The target was a bacterial heavy metal transport/detoxification protein.

Target sequence: MPSVTVKGMSCNHCKMSVTKAVAGVSGVKDVDVSLEKGEAAWTESAPVDVDAVKAAIRKAGFDVE

Starting antibody Fv, numbered sequentially along each chain: VH: EVQLVESGGGLVQPGGSLRLSCAASGFTFSDYFMNWVRQAPGKGLEWVGQIFNKKNGSTTHYAESVKGRFTISRDDSKNSLYLQMNSLKTEDTAVYYCARHSDDGGKDFYWGQGTTVTVSS VL: DIVMTQTPLSLSVTPGQPASISCKSSQSLLALNGKNYLNWVLQKPGQSPQRLIYEASNRDSGVPDRFSGSGSGTDFTLKISRVEAEDVGVYYCMQVFRLFTFGQGTKLEIK

This is the structural model for those sequences.
């Protein structure tokens, strides 16, 4: 399951915001955001541009590694 | 009814170690994210680090100024938060506060009374 | 990470006059749920910090209605409509959008 590290997620608004951001990227199907792991993971229905996922998360207000 | 009481502060030489405690009461401690915040004499507030609640694996995050030297831990069975401070520097001289917040952000936030750490030769 | 910039850093106010403190964040604090994750905190002389305002504009319990918070996104303001002697102290804005960051503080004095 592809994933990216998201820093500083410390509440439910973080999960909702990051989930929405990742879900909006072309080819992303299912999104799982974990505060414990500090990561956003997804499944793909088509090839996904990981840089587009990172950009979407940064636009939502979070740092990505 | 909510209380956060810090203890363990004192005078220590540069390079030394000190362990702070924060005793919590009046709420379900394991539900809360916990923070350490410090204030150097005559200076502003500085966030030190955070430990997540039990549900989120009690993972820790640190300010760059303390990373690698300070360790936050919690014991939910004792309603206690800890800060292990190693390799102390004079710049670490401050009042140290513990603070709780809920996983909905800053709406449910509470400060302790603080404990003083002085790092001096 | 998120930088919080307060202006002014110091205020000297005649009792009964208004005061205004600006806080700017390096990124938006407005979450998708429509809430702004910004708090205002007062530290009175010799005391620990206490929250005044949460979610940019909601007064905490027991905070007088002469205190008001406003703003959204990156620009926030704390206003005191009529400053009283008990209002002296240092005011901090504090983002709680992700982790915590404090502004530099604004010292309010009575002249």
């Amino acid at each position: 399951m592809p994933s990216v590290t998201v820093k500083g997620m410390s509440c439910n608004h973080c999960k909702m915001s990051v989930t929405k951001a990742v879900a909006g990227v072309s080819g992303v199907k299912d999104v799982d955001v974990s505060l414990e792991k500090g990561e956003a993971a997804w499944t793909e229905s088509a090839p996904v541009d990981v840089d587009a996922v990172k950009a979407a998360i940064r636009k939502a207000g979070f740092d990505v590694e | 009814e909510v209380q956060l009481v810090e203890s363990g502060g004192g005078l220590v030489q540069p390079g030394g170690s000190l362990r702070l405690s924060c005793a919590a009461s009046g709420f379900t401690f394991s539900d809360y994210f916990m923070n350490w915040v410090r204030q150097a004499p005559g200076k502003g507030l500085e966030w030190v680090g955070q430990i997540f609640n039990k549900k989120n694996g009690s993972t820790t995050h640190y300010a760059e100024s303390v990373k690698g030297r300070f360790t936050i831990s919690r014991d939910d069975s004792k309603n206690s938060l800890y800060l292990q401070m190693n390799s102390l520097k004079t710049e670490d001289t401050a009042v140290y506060y513990c603070a709780r917040h809920s996983d909905d952000g800053g709406k449910d936030f509470y400060w302790g009374q603080g404990t003083t750490v002085t790092v001096s030769s | 990470d998120i930088v919080m910039t307060q202006t002014p850093l110091s205020l000297s106010v005649t009792p009964g006059q208004p005061a205004s403190i600006s806080c700017k964040s390096s990124q938006s604090l407005l979450a998708l749920n429509g809430k702004n994750y910004l708090n205002w905190v007062l530290q009175k002389p010799g005391q620990s910090p206490q929250r005044l305002i949460y979610e940019a504009s909601n007064r905490d319990s027991g905070v007088p209605d002469r205190f008001s918070g406003s703003g959204s996104g990156t620009d926030f303001t704390l206003k005191i409509s009529r400053v009283e002697a008990e209002d002296v102290g240092v005011y901090y804005c504090m983002q709680v959008f992700r982790l915590f960051t404090f502004g530099q503080g604004t010292k309010l004095e009575i002249k």

All structures and binding effects described here came from computation, not experiment.

## Candidate 1

Light-chain A31H replaced a CDR-L1 alanine that rested against target H13. Predicted binding was weaker, so the starting Fv remained the working design. The variant could not be placed reliably, but a histidine ring may have needed more room than this spot offered.

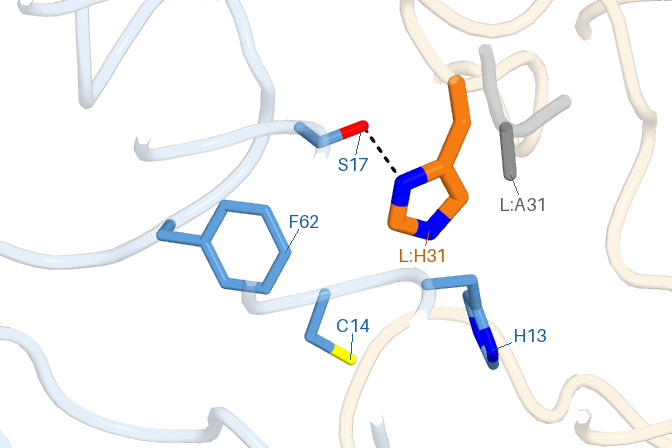
Light-chain A31H is shown with the old side chain in gray, the new one in orange, and target H13, C14, S17 and F62 in blue. Throughout, dashed lines are the polar contacts of just the one model drawn; only those that persist from model to model count as bonds in the text.

## Candidate 2

Heavy-chain F52L + light-chain R98K changed two loops. In CDR-H2, F52 lay against target S10 and L35. In CDR-L3, R98 touched target G8 and F62, hydrogen-bonded to the G61 backbone and formed a salt bridge with D63.

The pair came out ahead in the prediction and became the working design. Leucine kept the same partners, and lysine kept all but G8. Packing was also lost between heavy-chain T59 and target E36, and between light-chain Q27 and target G61. These contacts did not explain the gain, and neither swap could be credited alone.

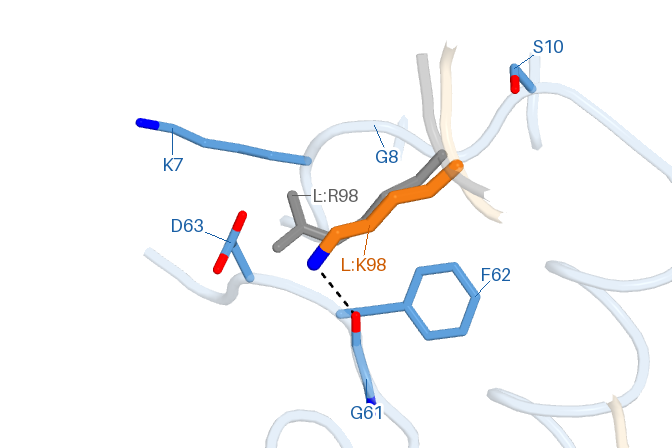
Light-chain R98K is shown near target G8, G61, F62 and D63.

## Candidate 3

Light-chain Y37H altered a CDR-L1 tyrosine that leaned on target H13. It underperformed in silico and was dropped. Histidine still reached H13, and light-chain Q27 regained its packing against target G61, so the smaller, more polar ring perhaps just covered H13 less well.

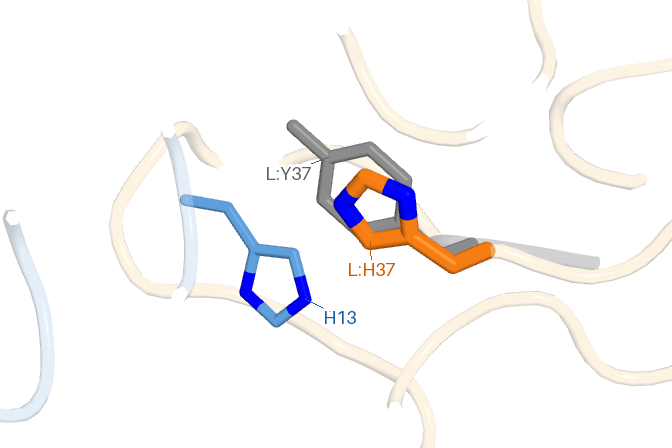
Light-chain Y37H is shown beside target H13.

## Candidate 4

Heavy-chain L52R + H101E + K107E changed charges in CDR-H2 and CDR-H3. L52 had contacted target S10 and L35, H101 had grazed S10, and K107 had no consistent partner. Predicted binding was much weaker, and the swaps were discarded. No dependable binding geometry emerged. Burying a charge beside target L35 could have been costly, though either glutamate might also have contributed.

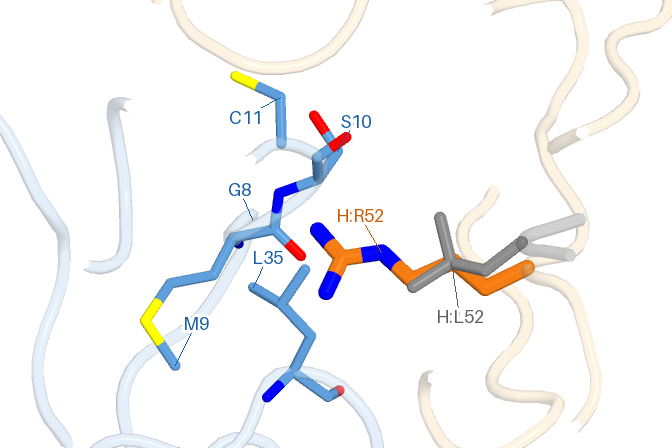
Heavy-chain L52R is overlaid on the earlier design's pose near target M9, S10, C11 and L35.

## Candidate 5

Light-chain A31H was tried on the updated working design, where the alanine still met target H13. It came out behind in the prediction and was not kept. Its placement was again uncertain, and the repeat supported the inference that a small side chain suited this position.

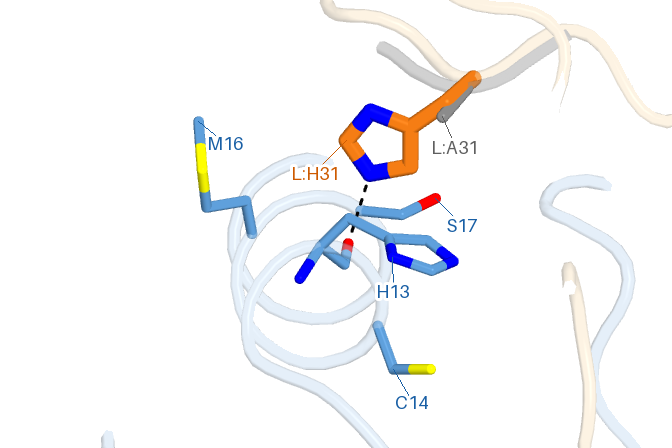
Light-chain A31H is shown with target H13, C14, M16 and S17.

## Candidate 6

Heavy-chain L52S + light-chain Y37W shrank the residue against target S10 and L35 and enlarged the ring against target H13. The combination was predicted to be severely damaging and was set aside. Without a trustworthy pose, the cause stayed open: serine may have given up hydrophobic contact, tryptophan may have crowded H13, or both.

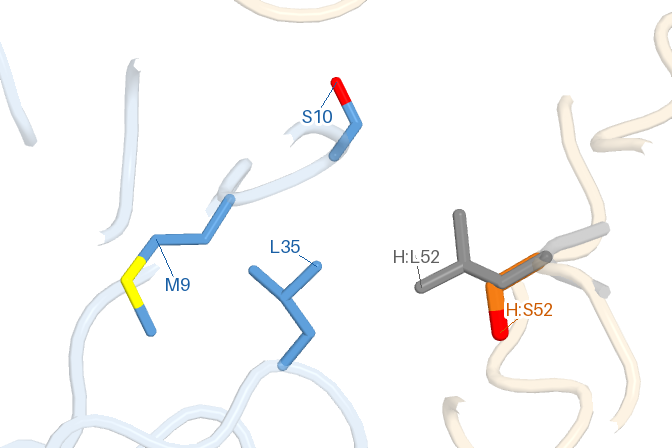
Heavy-chain L52S is superimposed on the earlier design's pose beside target M9, S10 and L35.

## Candidate 7

Heavy-chain F33L replaced a CDR-H1 ring that touched target S10 and C11 in the working design. This candidate outperformed in silico and was carried forward. Leucine retained only the S10 contact, and light-chain L99 lost a backbone hydrogen bond to that serine. The smaller side chain may have fitted the target loop more comfortably, but the contacts did not account for the improvement.

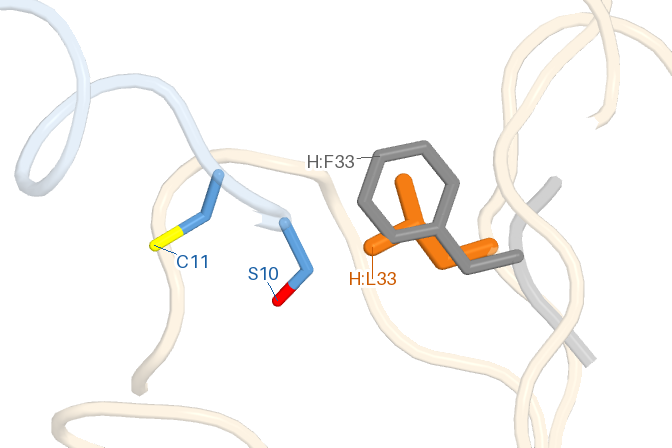
Heavy-chain F33L is shown next to target S10 and C11.

## Candidate 8

Light-chain L99H changed the CDR-L3 leucine lying over target G8. It came out far behind in the prediction, so leucine stayed. Histidine only brushed target S10, while heavy-chain L33 lost S10 and heavy-chain L52 lost target L35. Heavy-chain T59 traded its hydrogen bond to the target E36 backbone for simple packing. Glycine lets a neighbor approach closely, and the leucine's fit there probably helped seat the heavy chain too.

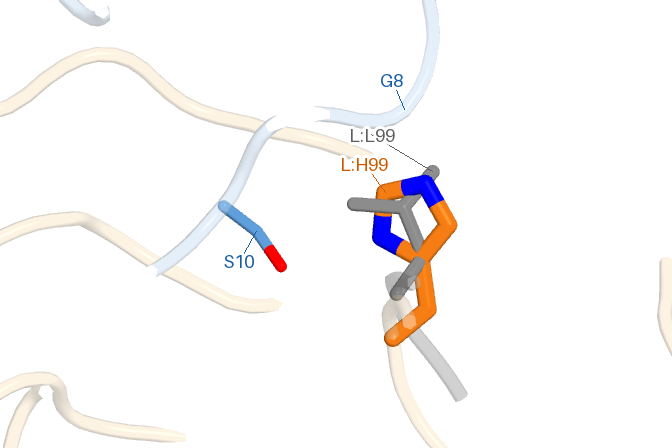
Light-chain L99H is shown with target G8 and S10.

## Candidate 9

Heavy-chain L52M put a longer, unbranched side chain where leucine met target S10 and L35. Predicted binding weakened, and the swap was rejected. Methionine touched the same residues, leaving no clear explanation, although its greater flexibility may have made it costlier to hold in place.

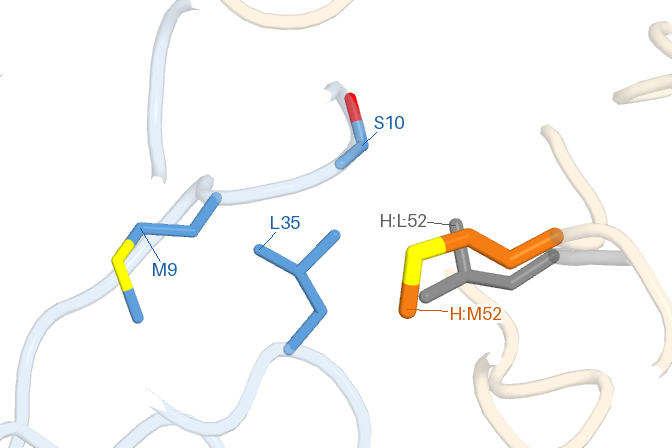
Heavy-chain L52M is shown near target M9, S10 and L35.

## Candidate 10

Heavy-chain D103V replaced a CDR-H3 aspartate whose backbone hydrogen-bonded to that of target N12. The swap was predicted to be advantageous and joined the working design. Valine preserved the bond and added packing against target C11 and N12. Heavy-chain D104 also gained a hydrogen bond to N12, and light-chain K98 reached target G8. A compact nonpolar side chain likely made better use of the surface by the cysteine than a carboxylate had.

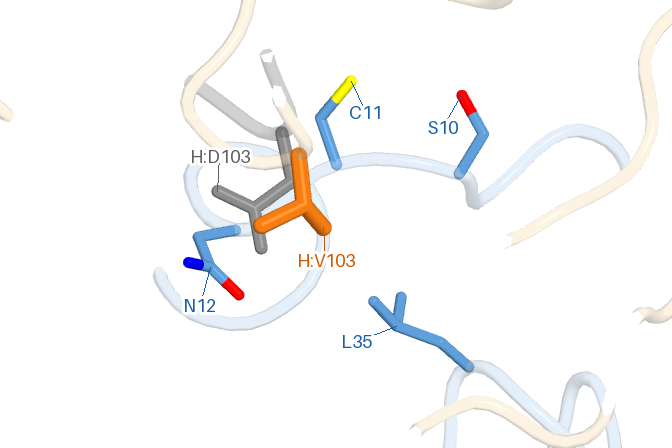
Heavy-chain D103V is shown among target S10, C11, N12 and L35.

## Candidate 11

Light-chain K98F exchanged the lysine that contacted target G8 and F62, bonded to the G61 backbone and paired with D63. It underperformed badly in silico and was not retained. The complex could not be modelled with confidence. Phenylalanine cannot form a salt bridge, so leaving D63 without its partner was a plausible cause.

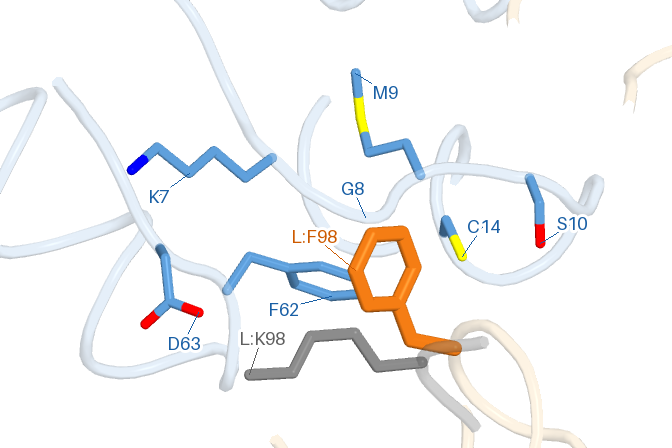
Light-chain K98F is laid onto the earlier design's pose near target G8, F62 and D63.

## Candidate 12

Heavy-chain G105F + light-chain L99D replaced a CDR-H3 glycine that skimmed target C11 and H13 and the leucine over target G8. Predicted binding was far weaker, and neither swap was kept. F105 found no lasting partner, and D99 made only glancing contact with target G8 and S10. Heavy-chain T59, H61 and D104 lost their hydrogen bonds to target E36, M9 and N12, respectively. The spreading disruption recalled light-chain L99H, suggesting that the leucine mattered, though the glycine swap may have shared the blame.

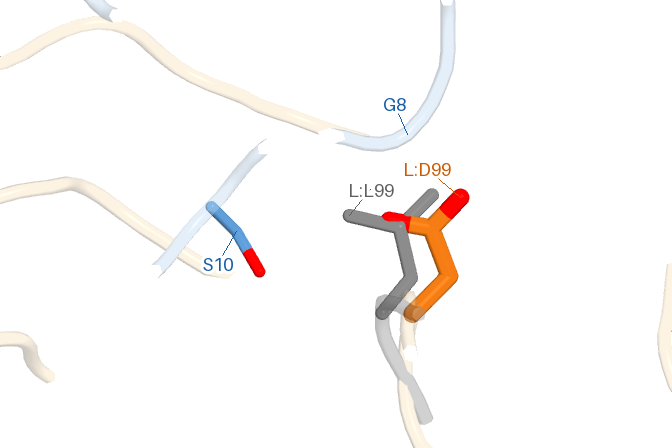
Light-chain L99D is shown beside target G8 and S10.

## Candidate 13

Light-chain L32S + N33D + K98R altered CDR-L1 and restored the CDR-L3 arginine. L32 had lain against S17 and K20 on a target helix, with N33 against target M16. K98 had engaged target G8, G61, F62 and D63.

The candidate came out ahead in the prediction and became the working design. Serine gave up K20 but stayed against S17, adding backbone and side-chain hydrogen bonds to it. D33 and R98 kept their predecessors' contacts. The new polar pairing offered a reasonable explanation, but no swap was tested separately.

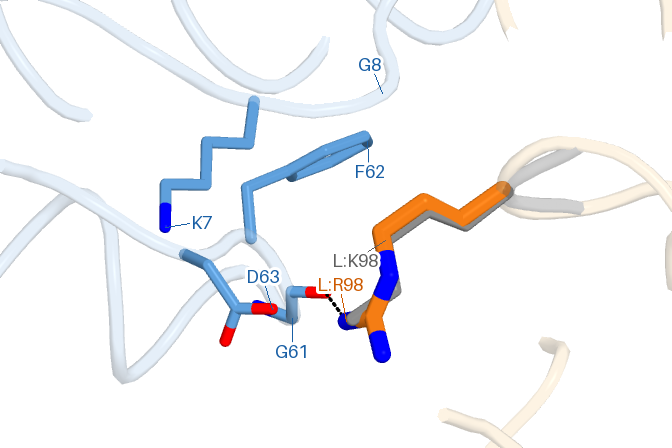
Light-chain K98R is shown with target G8, G61, F62 and D63.

## Candidate 14

Heavy-chain G57Y + H101F changed a CDR-H2 glycine at the edge of target E36 and a CDR-H3 histidine in faint contact with target C11. The pair was predicted to be strongly damaging and was dropped. No reliable arrangement was found, so crowding by either new ring was only a possibility.

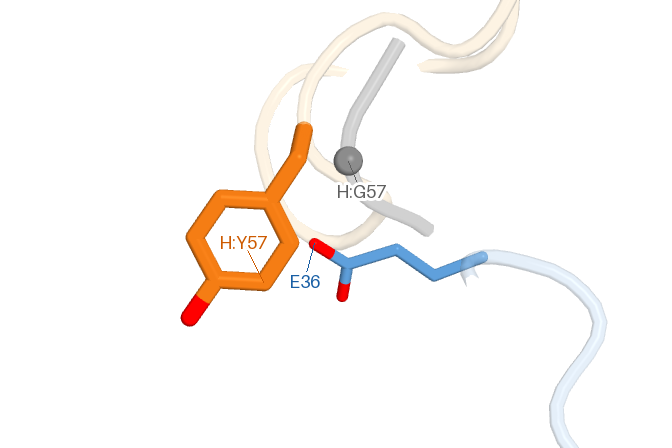
Heavy-chain G57Y is overlaid on the earlier design's pose beside target E36.

## Candidate 15

Heavy-chain G57Y alone replaced the glycine that had grazed target E36. It underperformed in silico, leaving the working design unchanged. Tyrosine settled against E36, but heavy-chain T59 lost its hydrogen bond to that residue's backbone, apparently a poor trade. The setback was smaller than with the pair, suggesting that heavy-chain H101F had added harm there.

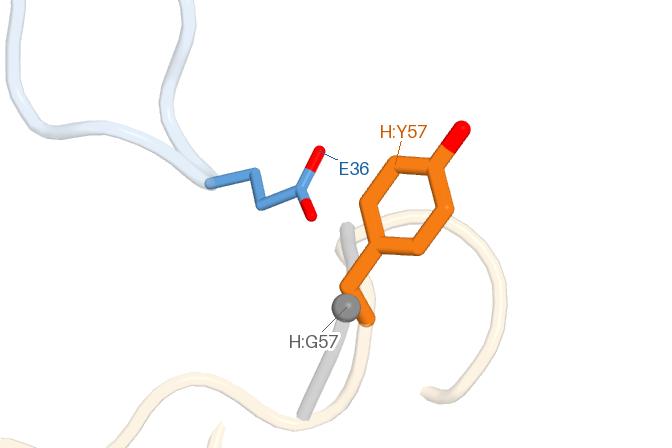
Heavy-chain G57Y is shown next to target E36.

## The resulting design

Candidate 13 was the best overall, with predicted binding far stronger than at the start. It carried heavy-chain F33L + F52L + D103V and light-chain L32S + N33D, and its interface was modelled with confidence.

Final sequence: VH: EVQLVESGGGLVQPGGSLRLSCAASGFTFSDYLMNWVRQAPGKGLEWVGQILNKKNGSTTHYAESVKGRFTISRDDSKNSLYLQMNSLKTEDTAVYYCARHSVDGGKDFYWGQGTTVTVSS VL: DIVMTQTPLSLSVTPGQPASISCKSSQSLLASDGKNYLNWVLQKPGQSPQRLIYEASNRDSGVPDRFSGSGSGTDFTLKISRVEAEDVGVYYCMQVFRLFTFGQGTKLEIK

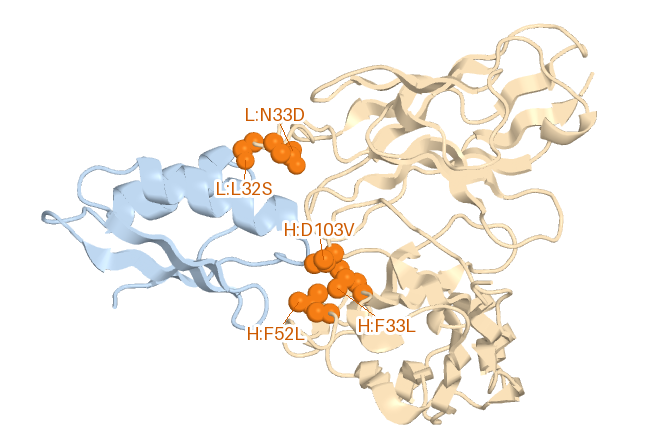
The final complex is shown with the target in pale blue, the binder in pale orange, and side chains that differ from the start as orange spheres.

## What the predictions favored

Around the target's G8–N12 stretch and L35, the predictions favored branched aliphatic side chains: heavy-chain L33, L52 and V103, and light-chain L99. Hydrogen bonds surrounded this packing, from heavy-chain Q50 to target S10, heavy-chain D104 to target N12, and heavy-chain T59 and H61 to the target's E36 and M9 backbones.

On the target helix, the preferred design flanked H13 with small light-chain A31 and aromatic Y37, while light-chain V96 and F97 supplied backbone hydrogen bonds. Polar light-chain S32 and D33, tested only as part of a group, faced target S17 and M16. Light-chain position 98 appeared to need a positive charge opposite target D63, with either lysine or arginine serving.

The predictions disfavored histidine at light-chain 31, 37 or 99, phenylalanine at light-chain 98, methionine at heavy-chain 52 and tyrosine at heavy-chain 57. Combinations that put polar or charged residues at heavy-chain 52 or light-chain 99, or phenylalanine into CDR-H3, fared especially poorly, although their individual effects were not separated.